Designing a minibinder against a Streptomyces CopG family regulator

How can a small helical protein cover exposed hydrophobic side chains while also suiting the charged ones around them? That is the problem posed by this site on a CopG family transcriptional regulator from Streptomyces, where leucines and valines lie among arginines, lysines and glutamates.

The target sequence, possibly one domain of the protein: MPLSRQDQNRVDLLKKASAHLRETGAPKELADVVDFVMTDEGANFVNRLRWKGAEQENPNLAIRMPLALREEIKAGAQAAGKSLTTQAVAALNAFLDGKYVPFDPKEEDVFRGGPQAMLNIRVNAELRRNADEYGAKLKEDGVLDWAPLTSHVLKAWFVEKFTAHRAE

The starting binder, 69 residues forming two helices: SREERRRRRIREYQRLIRQLKRLLRMLEEHMKRIPPPSPEMKEALDEVDETLGRMIARVKFLLREARAQ

A model of the two together, with the target as the first chain:
């Protein structure tokens, strides 16, 4: 996931500080921790602390899409007075109950072009796992020619419910 | 057991807080030994201090949650 401008500036500052600490003879442990914090492993150190301190019941799901689409979905949900988190649960339950079949968002131009952004939604981990497993089963059983993942189900649902791009 | 896992997490968080505070003291001691940094470098070193402080605050939050269970 790309870093925000603020996060990238923070990393740039930490790189300068690490070099300065080593150049001026700081204890190796101090410089090493600064270097560690900038790695994927170091960033995960903070995340592992959260994971160790509490099991993730509702982890964040980042759904990549064009910025304009993300803003349209947010505006549509707000206009309808609906929470995207509540709608994600509704979409996944409808999918699991066989009441909703998503179109394949990989085949749609609405998800292509322009600057990309992340739509961030907390979704229950078991619900996501169940949805991913069911999507795989639909392909395995020949009901669909593709295996919808949770992100695909949510992309399709949000477009259909909160934008003008797909009318049924 | 669940209670044993909780107590281990509490001890681990306490250990991590002590380790992070030691690193902050190491940074403070080092800054006393070197010439004052340029304003640009001071901003960079302040980011280290702030990052370590945020890590301490986060671990303290997790410790309070573990104790409340």
């Amino acid at each position: 996931m790309p870093l925000s401008r603020q996060d990238q500036n923070r990393v740039d500052l930490l790189k300068k500080a690490s070099a300065h600490l080593r150049e001026t003879g700081a204890p190796k442990e101090l410089a090493d921790v600064v270097d560690f914090v900038m790695t994927d492993e170091g960033a995960n150190f903070v995340n592992r602390l959260r994971w160790k301190g509490a099991e993730q019941e509702n982890p964040n799901l980042a759904i990549r899409m064009p910025l304009a689409l993300r803003e349209e979905i947010k505006a549509g949900a707000q206009a309808a007075g609906k929470s995207l988190t509540t709608q994600a649960v509704a979409a996944l339950n409808a999918f699991l109950d066989g009441k909703y079949v998503p179109f394949d968002p990989k085949e749609e131009d609405v998800f292509r072009g322009g600057p990309q952004a992340m739509l961030n939604i907390r979704v229950n981990a078991e619900l996501r796992r169940n949805a991913d497993e069911y999507g795989a089963k639909l392909k395995e059983d020949g009901v669909l020619d593709w295996a919808p993942l949770t992100s695909h189900v949510l992309k399709a649902w949000f477009v259909e419910k909160f934008t003008a791009h797909r009318a049924e | 057991s669940r209670e044993e896992r909780r107590r281990r997490r509490i001890r681990e968080y306490q250990r991590l807080i002590r380790q992070l505070k030691r690193l902050l003291r190491m940074l403070e001691e080092h800054m006393k030994r070197i010439p004052p940094p340029s304003p640009e470098m001071k901003e960079a070193l302040d980011e280290v201090d702030e990052t370590l402080g945020r890590m301490i605050a986060r671990v303290k939050f997790l410790l309070r949650e573990a104790r409340a269970q």

None of these binders has been made or tested, so every structure and outcome is computed. Each design mutates the template, meaning the best binder so far. Mutated positions belong to the binder, and the residues they touch belong to the target.

Problem 1. In the first helix, Met26 rests on target Pro27, while His30 hydrogen-bonds to Thr24 and touches Gly25 and Ala26. What follows from tyrosine in place of Met26 and asparagine in place of His30?

Solution. The design is inferior by the score, and the template stays. The binder cannot be placed reliably, so contacts cannot explain the loss or assign it to either mutation.

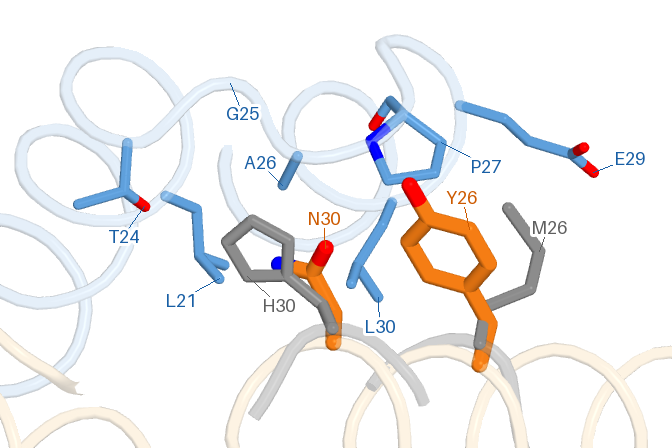
Tyrosine in place of Met26 and asparagine in place of His30, overlaid on the earlier pose near target Thr24 and Pro27, with old side chains gray, new ones orange and target residues blue. Here and below, any dashes link polar atoms that lie close in one sampled model; the text goes by what most predictions agree on, which may be fewer bonds.

Problem 2. In the second helix, Leu45 lies against target Ala17, His20 and Leu21, and Val59 grazes Leu49. What about tyrosine in place of Leu45 and serine in place of Val59?

Solution. The modelled interaction gets stronger, and both mutations enter the template. Tyr45 packs against His20 and Leu21 and hydrogen-bonds to His20, while Ser59 only brushes Phe45. The binder shifts, bringing its Ile34, Thr51 and Met55 onto target Thr24, Val37 and Val46, respectively. A ring that both packs and hydrogen-bonds is a plausible cause, though neither mutation is isolated.

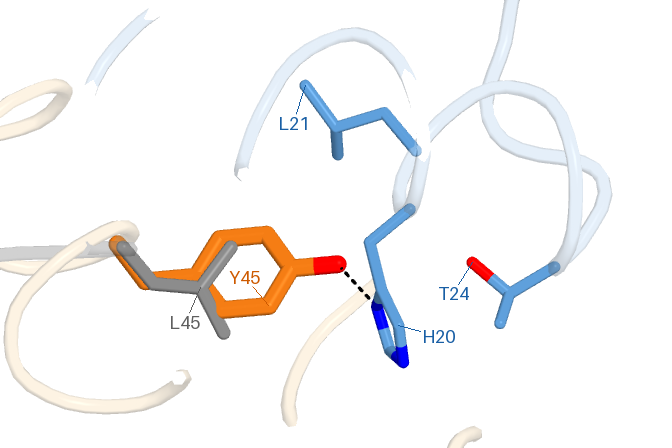
Tyrosine in place of Leu45, beside target His20, Leu21 and Thr24.

Problem 3. Arg58 now touches target Phe45 and Leu49, and sits against the similarly charged Arg48. How does histidine in place of Arg58 fare?

Solution. It is about level by the score and is not kept. His58 retains Phe45 and Leu49 but leaves Arg48, so lost packing may offset any relief from repulsion.

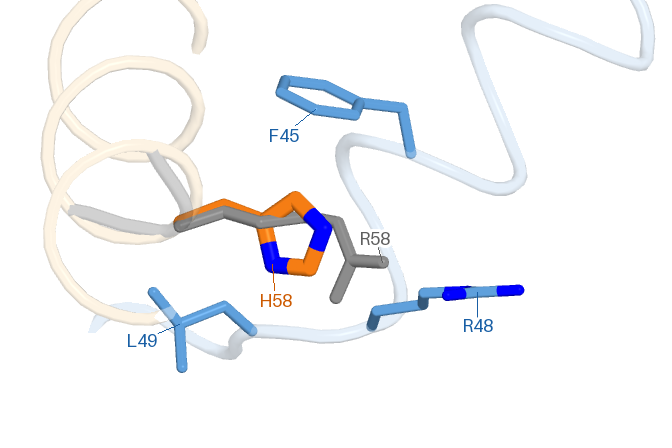
Histidine in place of Arg58, with target Phe45, Arg48 and Leu49.

Problem 4. The binder's last residue, Gln69, has no lasting target contact. What if histidine in place of Arg58 comes with glutamate in place of Gln69?

Solution. Predicted binding hardly changes, and the template stands. Although the pose moves, His58 again touches Phe45 and Leu49, and Glu69 finds no regular partner.

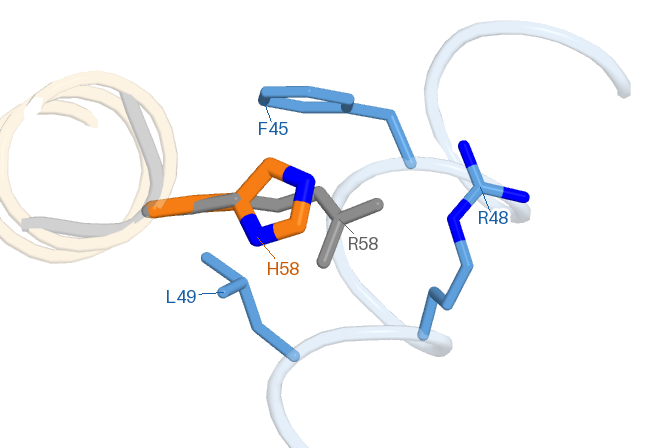
Histidine in place of Arg58 in the double mutant, near target Phe45, Arg48 and Leu49.

Problem 5. In the first helix, Arg22 forms a salt bridge with target Glu29, and Leu27 touches Leu30. What comes of tyrosine in place of Arg22 and isoleucine in place of Leu27?

Solution. The pair is expected neither to help nor to hurt, and is set aside. Tyr22 gives up the bridge, and Ile27 still meets Leu30, suggesting that this charge pair is dispensable.

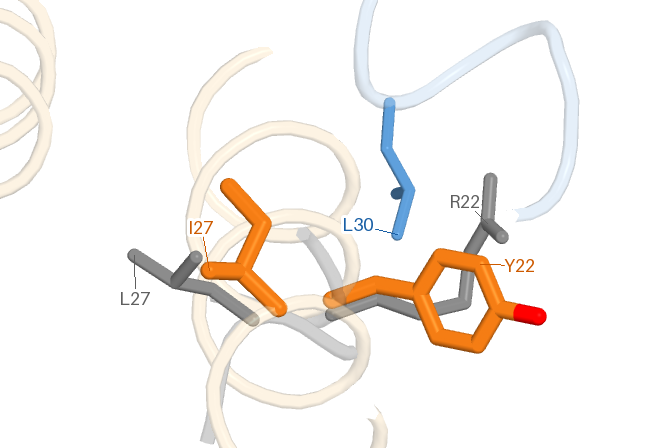
Tyrosine in place of Arg22 and isoleucine in place of Leu27, with target Leu30.

Problem 6. Leu23 nestles against target Glu29, Leu30 and Val33, whereas Arg64 has no stable partner. What do methionine in place of Leu23 and lysine in place of Arg64 do?

Solution. The modelled interaction is much the same, so the template remains. Met23, also hydrophobic, reaches the same residues, and Lys64 stays unengaged.

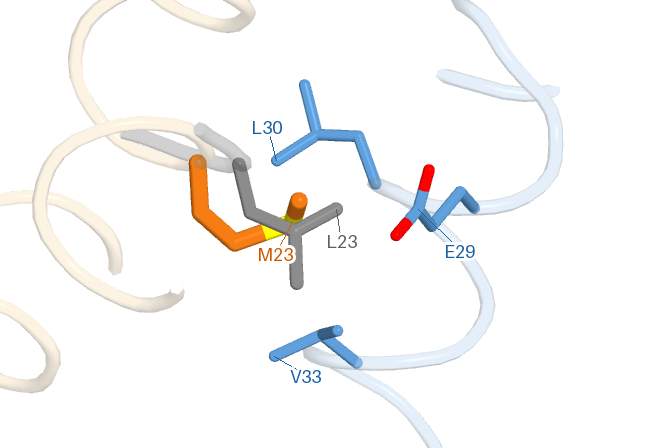
Methionine in place of Leu23, among target Glu29, Leu30 and Val33.

Problem 7. Glu40 forms a salt bridge with target Lys16, and Arg54 touches Val46 near the positive Arg10 and Arg50. What is the effect of asparagine in place of Glu40 and methionine in place of Arg54?

Solution. The design roughly ties with the template and is not adopted. In a shifted pose, Asn40 hydrogen-bonds to Lys16 and Met54 lies along Arg50. Removing repulsion may compensate for losing the bridge, or both effects may be small.

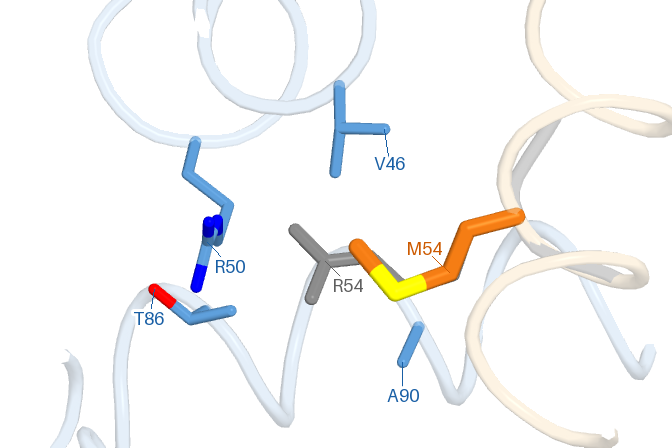
Methionine in place of Arg54, near target Val46 and Arg50.

Problem 8. Arg5 makes no sustained contact, while Ala44 faces target Leu13 and Ala17. What happens with tyrosine in place of Arg5 and leucine in place of Ala44?

Solution. The modelled interaction gets much weaker, and the pair is dropped. Tyr5 remains unengaged. Leu44 touches Leu13, Lys16 and Ala17, but binder Glu40 loses its bridge to Lys16, and some packing elsewhere disappears. Crowding at position 44 is the likelier cause, although it is not tried alone.

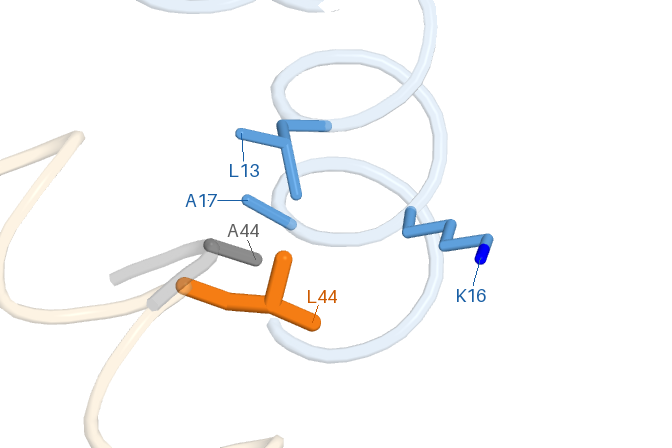
Leucine in place of Ala44, against target Leu13, Lys16 and Ala17.

Problem 9. Leu23 touches target Glu29, Leu30 and Val33, and Val48 meets Val34. How do isoleucine in place of Leu23 and isoleucine in place of Val48 compare?

Solution. Together they are expected to hurt, and neither is kept. Ile48 still meets Val34, but Ile23 loses Glu29, and the pose shifts, with binder Ala44 leaving target Ala17. Since all these side chains are hydrophobic, shape probably matters.

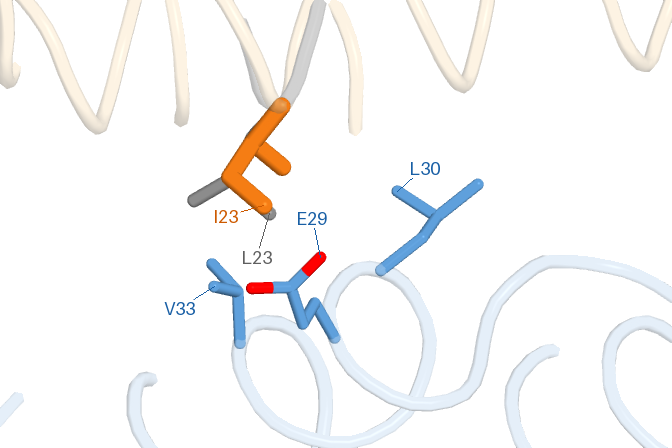
Isoleucine in place of Leu23, with target Glu29, Leu30 and Val33.

Problem 10. Ile34, in the loop between the helices, touches target Thr24, and Gln69 has no regular partner. What about histidine in place of Ile34 and tyrosine in place of Gln69?

Solution. By the score this design is inferior, so the template holds. His34 keeps Thr24, Tyr69 settles on nothing, and the shifted binder even gains packing elsewhere. The contacts do not explain the result.

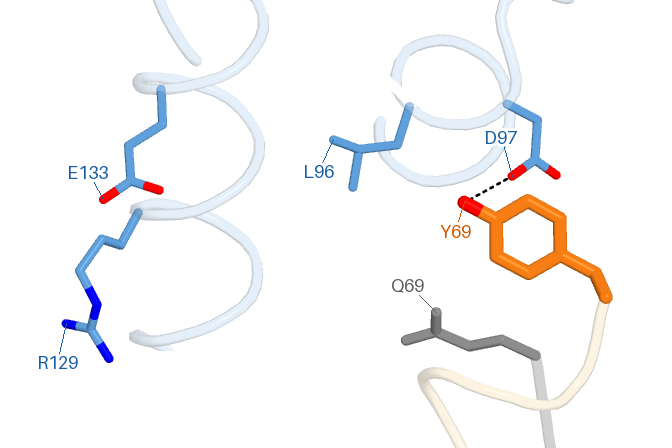
Tyrosine in place of Gln69, with target Leu96, Asp97, Arg129 and Glu133.

Problem 11. Early in the second helix, Met41 lies against target Lys16 and His20. What does isoleucine in place of Met41 do?

Solution. This mutation is expected to help, and it joins the template. Ile41 touches only His20, while binder Glu40 and Ala44 now pack against target Lys16 and binder His30 reaches Leu21. The shorter, branched side chain may let its neighbours settle closer.

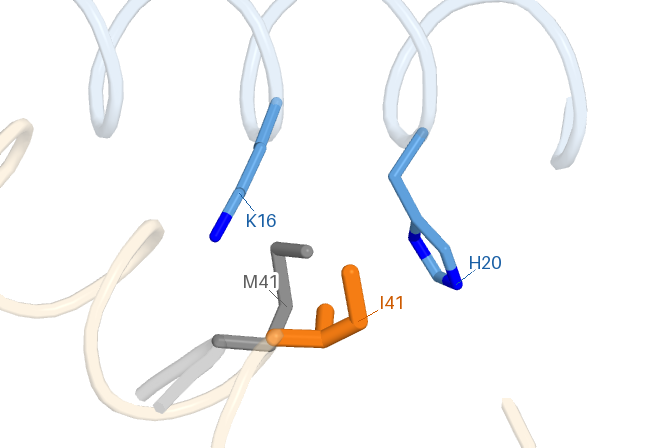
Isoleucine in place of Met41, beside target Lys16 and His20.

Problem 12. Thr51 rests on target Val37. Does serine in place of Thr51 matter?

Solution. Predicted binding is essentially unchanged, and threonine stays. Ser51 still touches Val37 as the surrounding packing adjusts, so the methyl group seems to add little.

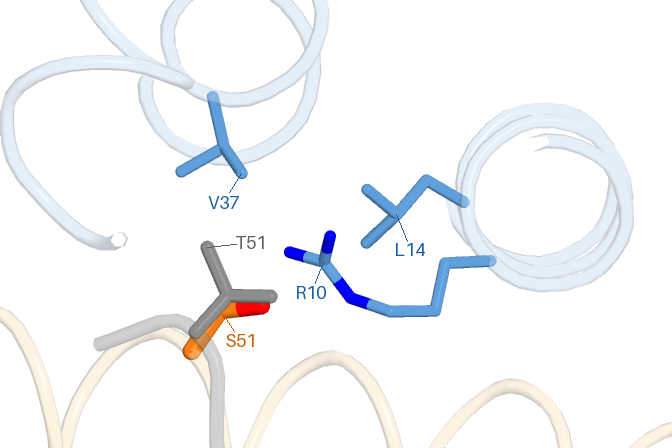
Serine in place of Thr51, near target Arg10, Leu14 and Val37.

Problem 13. Lys32, late in the first helix, has no lasting contact, and Arg58 now touches target Leu49 and Arg50. What follows from glutamate in place of Lys32 and histidine in place of Arg58?

Solution. The design is superior by the score and becomes the template. In a new pose, Glu32 forms a salt bridge with Lys74 and hydrogen-bonds to Asn120 and, through its backbone, to Arg70. Binder Glu28 also engages Asn120, while His58 keeps Leu49. Histidine made little difference earlier, which points to the charge reversal: an acid should suit this positive patch better than lysine.

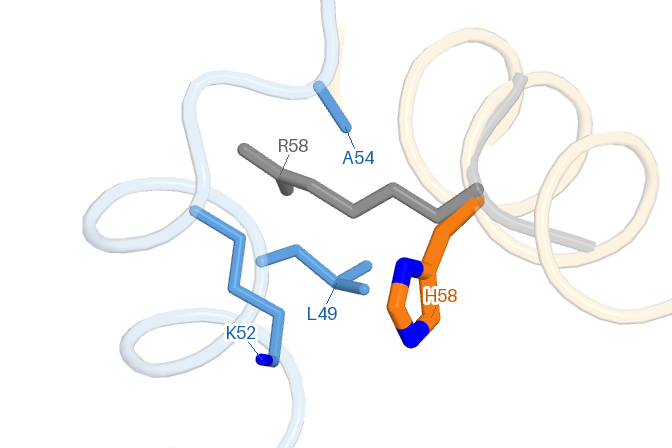
Histidine in place of Arg58, with target Leu49, Lys52 and Ala54.

Problem 14. Tyr45 covers target Ala17, His20 and Leu21 and hydrogen-bonds to His20, while Gly53 skims Gln56. How do leucine in place of Tyr45 and threonine in place of Gly53 fare?

Solution. They are expected to hurt greatly and are discarded. Leu45 keeps Ala17 and Leu21 but loses His20, and Thr53 merely brushes Glu57 and Arg122. This fits an important role for tyrosine, though added bulk at position 53 may contribute.

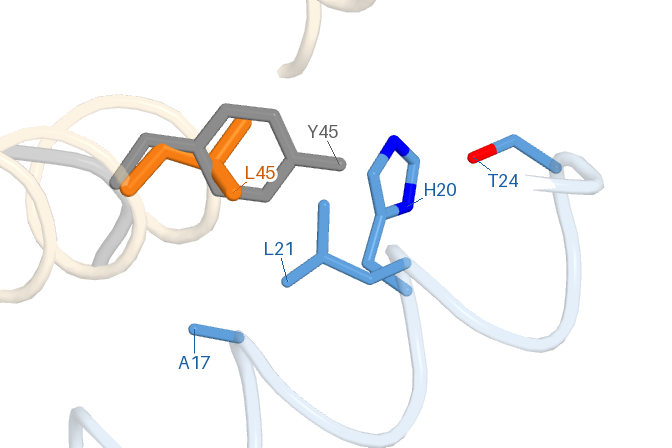
Leucine in place of Tyr45, beside target Ala17, His20 and Leu21.

Problem 15. Asp49 now forms a salt bridge with target Arg122 and hydrogen-bonds to Gln56 and the backbone of Asn60. What comes of glutamine in place of Asp49?

Solution. The modelled interaction weakens, so aspartate stays. Gln49 just leans on Asn60, without those polar bonds. The site apparently prefers a short, negative side chain to a longer, neutral one.

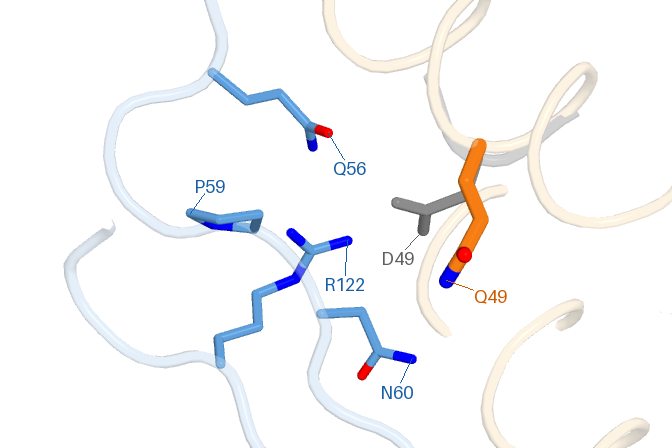
Glutamine in place of Asp49, among target Gln56, Asn60 and Arg122.

Problem 16. Ile41 touches target His20, and Val48 touches Val34. What happens with threonine in place of Ile41 and tyrosine in place of Val48?

Solution. The result is inferior by the score and is not carried forward. Thr41 keeps His20, and Tyr48 reaches Leu14, Leu21, Leu30 and Val34, hydrogen-bonding to the Leu30 backbone. However, binder Glu40 loses Lys16, and binder Asp49 loses its bond to Asn60. The ring may disturb these polar contacts, or threonine may pack less well.

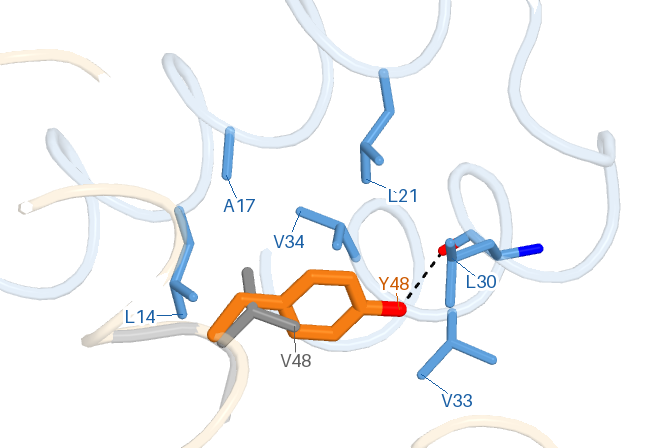
Tyrosine in place of Val48, among target Leu14, Leu21, Leu30 and Val34.

Problem 17. Glu32 engages target Arg70, Lys74 and Asn120. What does lysine in place of Glu32 do by itself?

Solution. The reversal is expected to hurt, and glutamate remains. Lys32 finds no stable partner, the pose shifts, and binder Glu28 lets go of Asn120. Because binder His58 is unchanged, this isolates the benefit of Glu32, probably a matter of complementary charge.

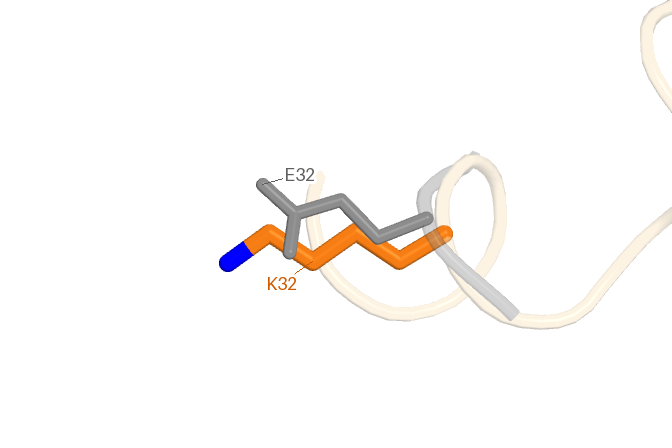
Lysine in place of Glu32, with no target residue near enough to be drawn.

Problem 18. Glu28 forms a salt bridge with target Arg122 and meets Asn120 through packing and a backbone hydrogen bond. What about tyrosine in place of Glu28?

Solution. The modelled interaction gets weaker, leaving the template as it is. Tyr28 lies against Asn60 and Arg122 and hydrogen-bonds to the latter, while binder Asp49 loses its bond to Asn60. A neutral hydroxyl seems a poor substitute for the charge pair.

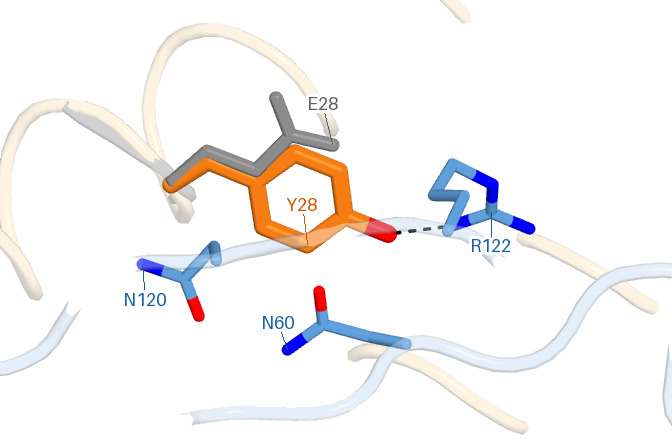
Tyrosine in place of Glu28, near target Asn60, Asn120 and Arg122.

Problem 19. Glu28 holds target Asn120 and Arg122, and Tyr45 holds Ala17, His20 and Leu21. What results from glutamine in place of Glu28 and glutamine in place of Tyr45?

Solution. This design is far inferior by the score and is dropped. Gln28 has no lasting contact, Gln45 scarcely reaches Ala17 and His20, and binder Glu32 loses a hydrogen bond to Asn120. Both patches probably suffer, but their shares cannot be separated.

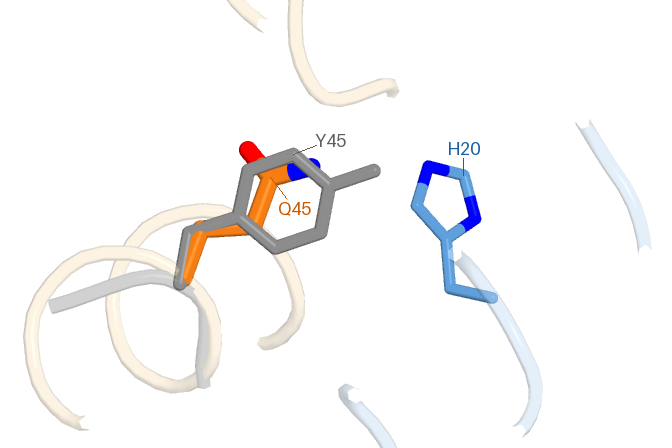
Glutamine in place of Tyr45, beside target His20.

The best design is the template from Problem 13, carrying Glu32, Ile41, Tyr45, His58 and Ser59. It is far superior to the start by the score, and its interface is predicted with confidence.

Its sequence: SREERRRRRIREYQRLIRQLKRLLRMLEEHMERIPPPSPEIKEAYDEVDETLGRMIAHSKFLLREARAQ

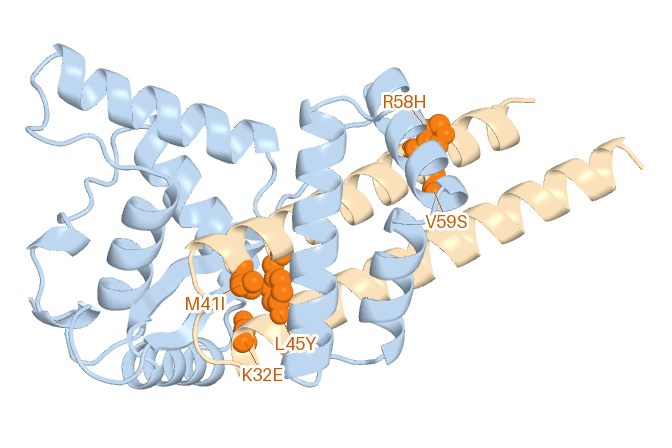
The whole final complex, with the target pale blue, the binder pale orange and side chains that differ from the start as orange spheres.

The predictions favor a binder that pairs close hydrophobic packing with well-placed acids. Against the target helix running through Leu13, Ala17, His20 and Leu21, they favor tyrosine at binder position 45, compact isoleucine at 41 and, probably, small alanine at 44. Binder Leu23, Leu27 and Val48 supply moderately sized hydrophobic side chains for target Leu30, Val33 and Val34. Binder Glu32 pairs with target Lys74, and binder Glu28 and Asp49 with target Arg122, and replacing any one of these acids weakens predicted binding. Binder positions 22, 51 and 58 appear more tolerant.

The predictions argue against removing those acids or the ring at position 45. Less certainly, since the evidence comes from paired mutations, they also argue against adding bulk at 44 or 48 and against replacing binder Met26 and His30 together.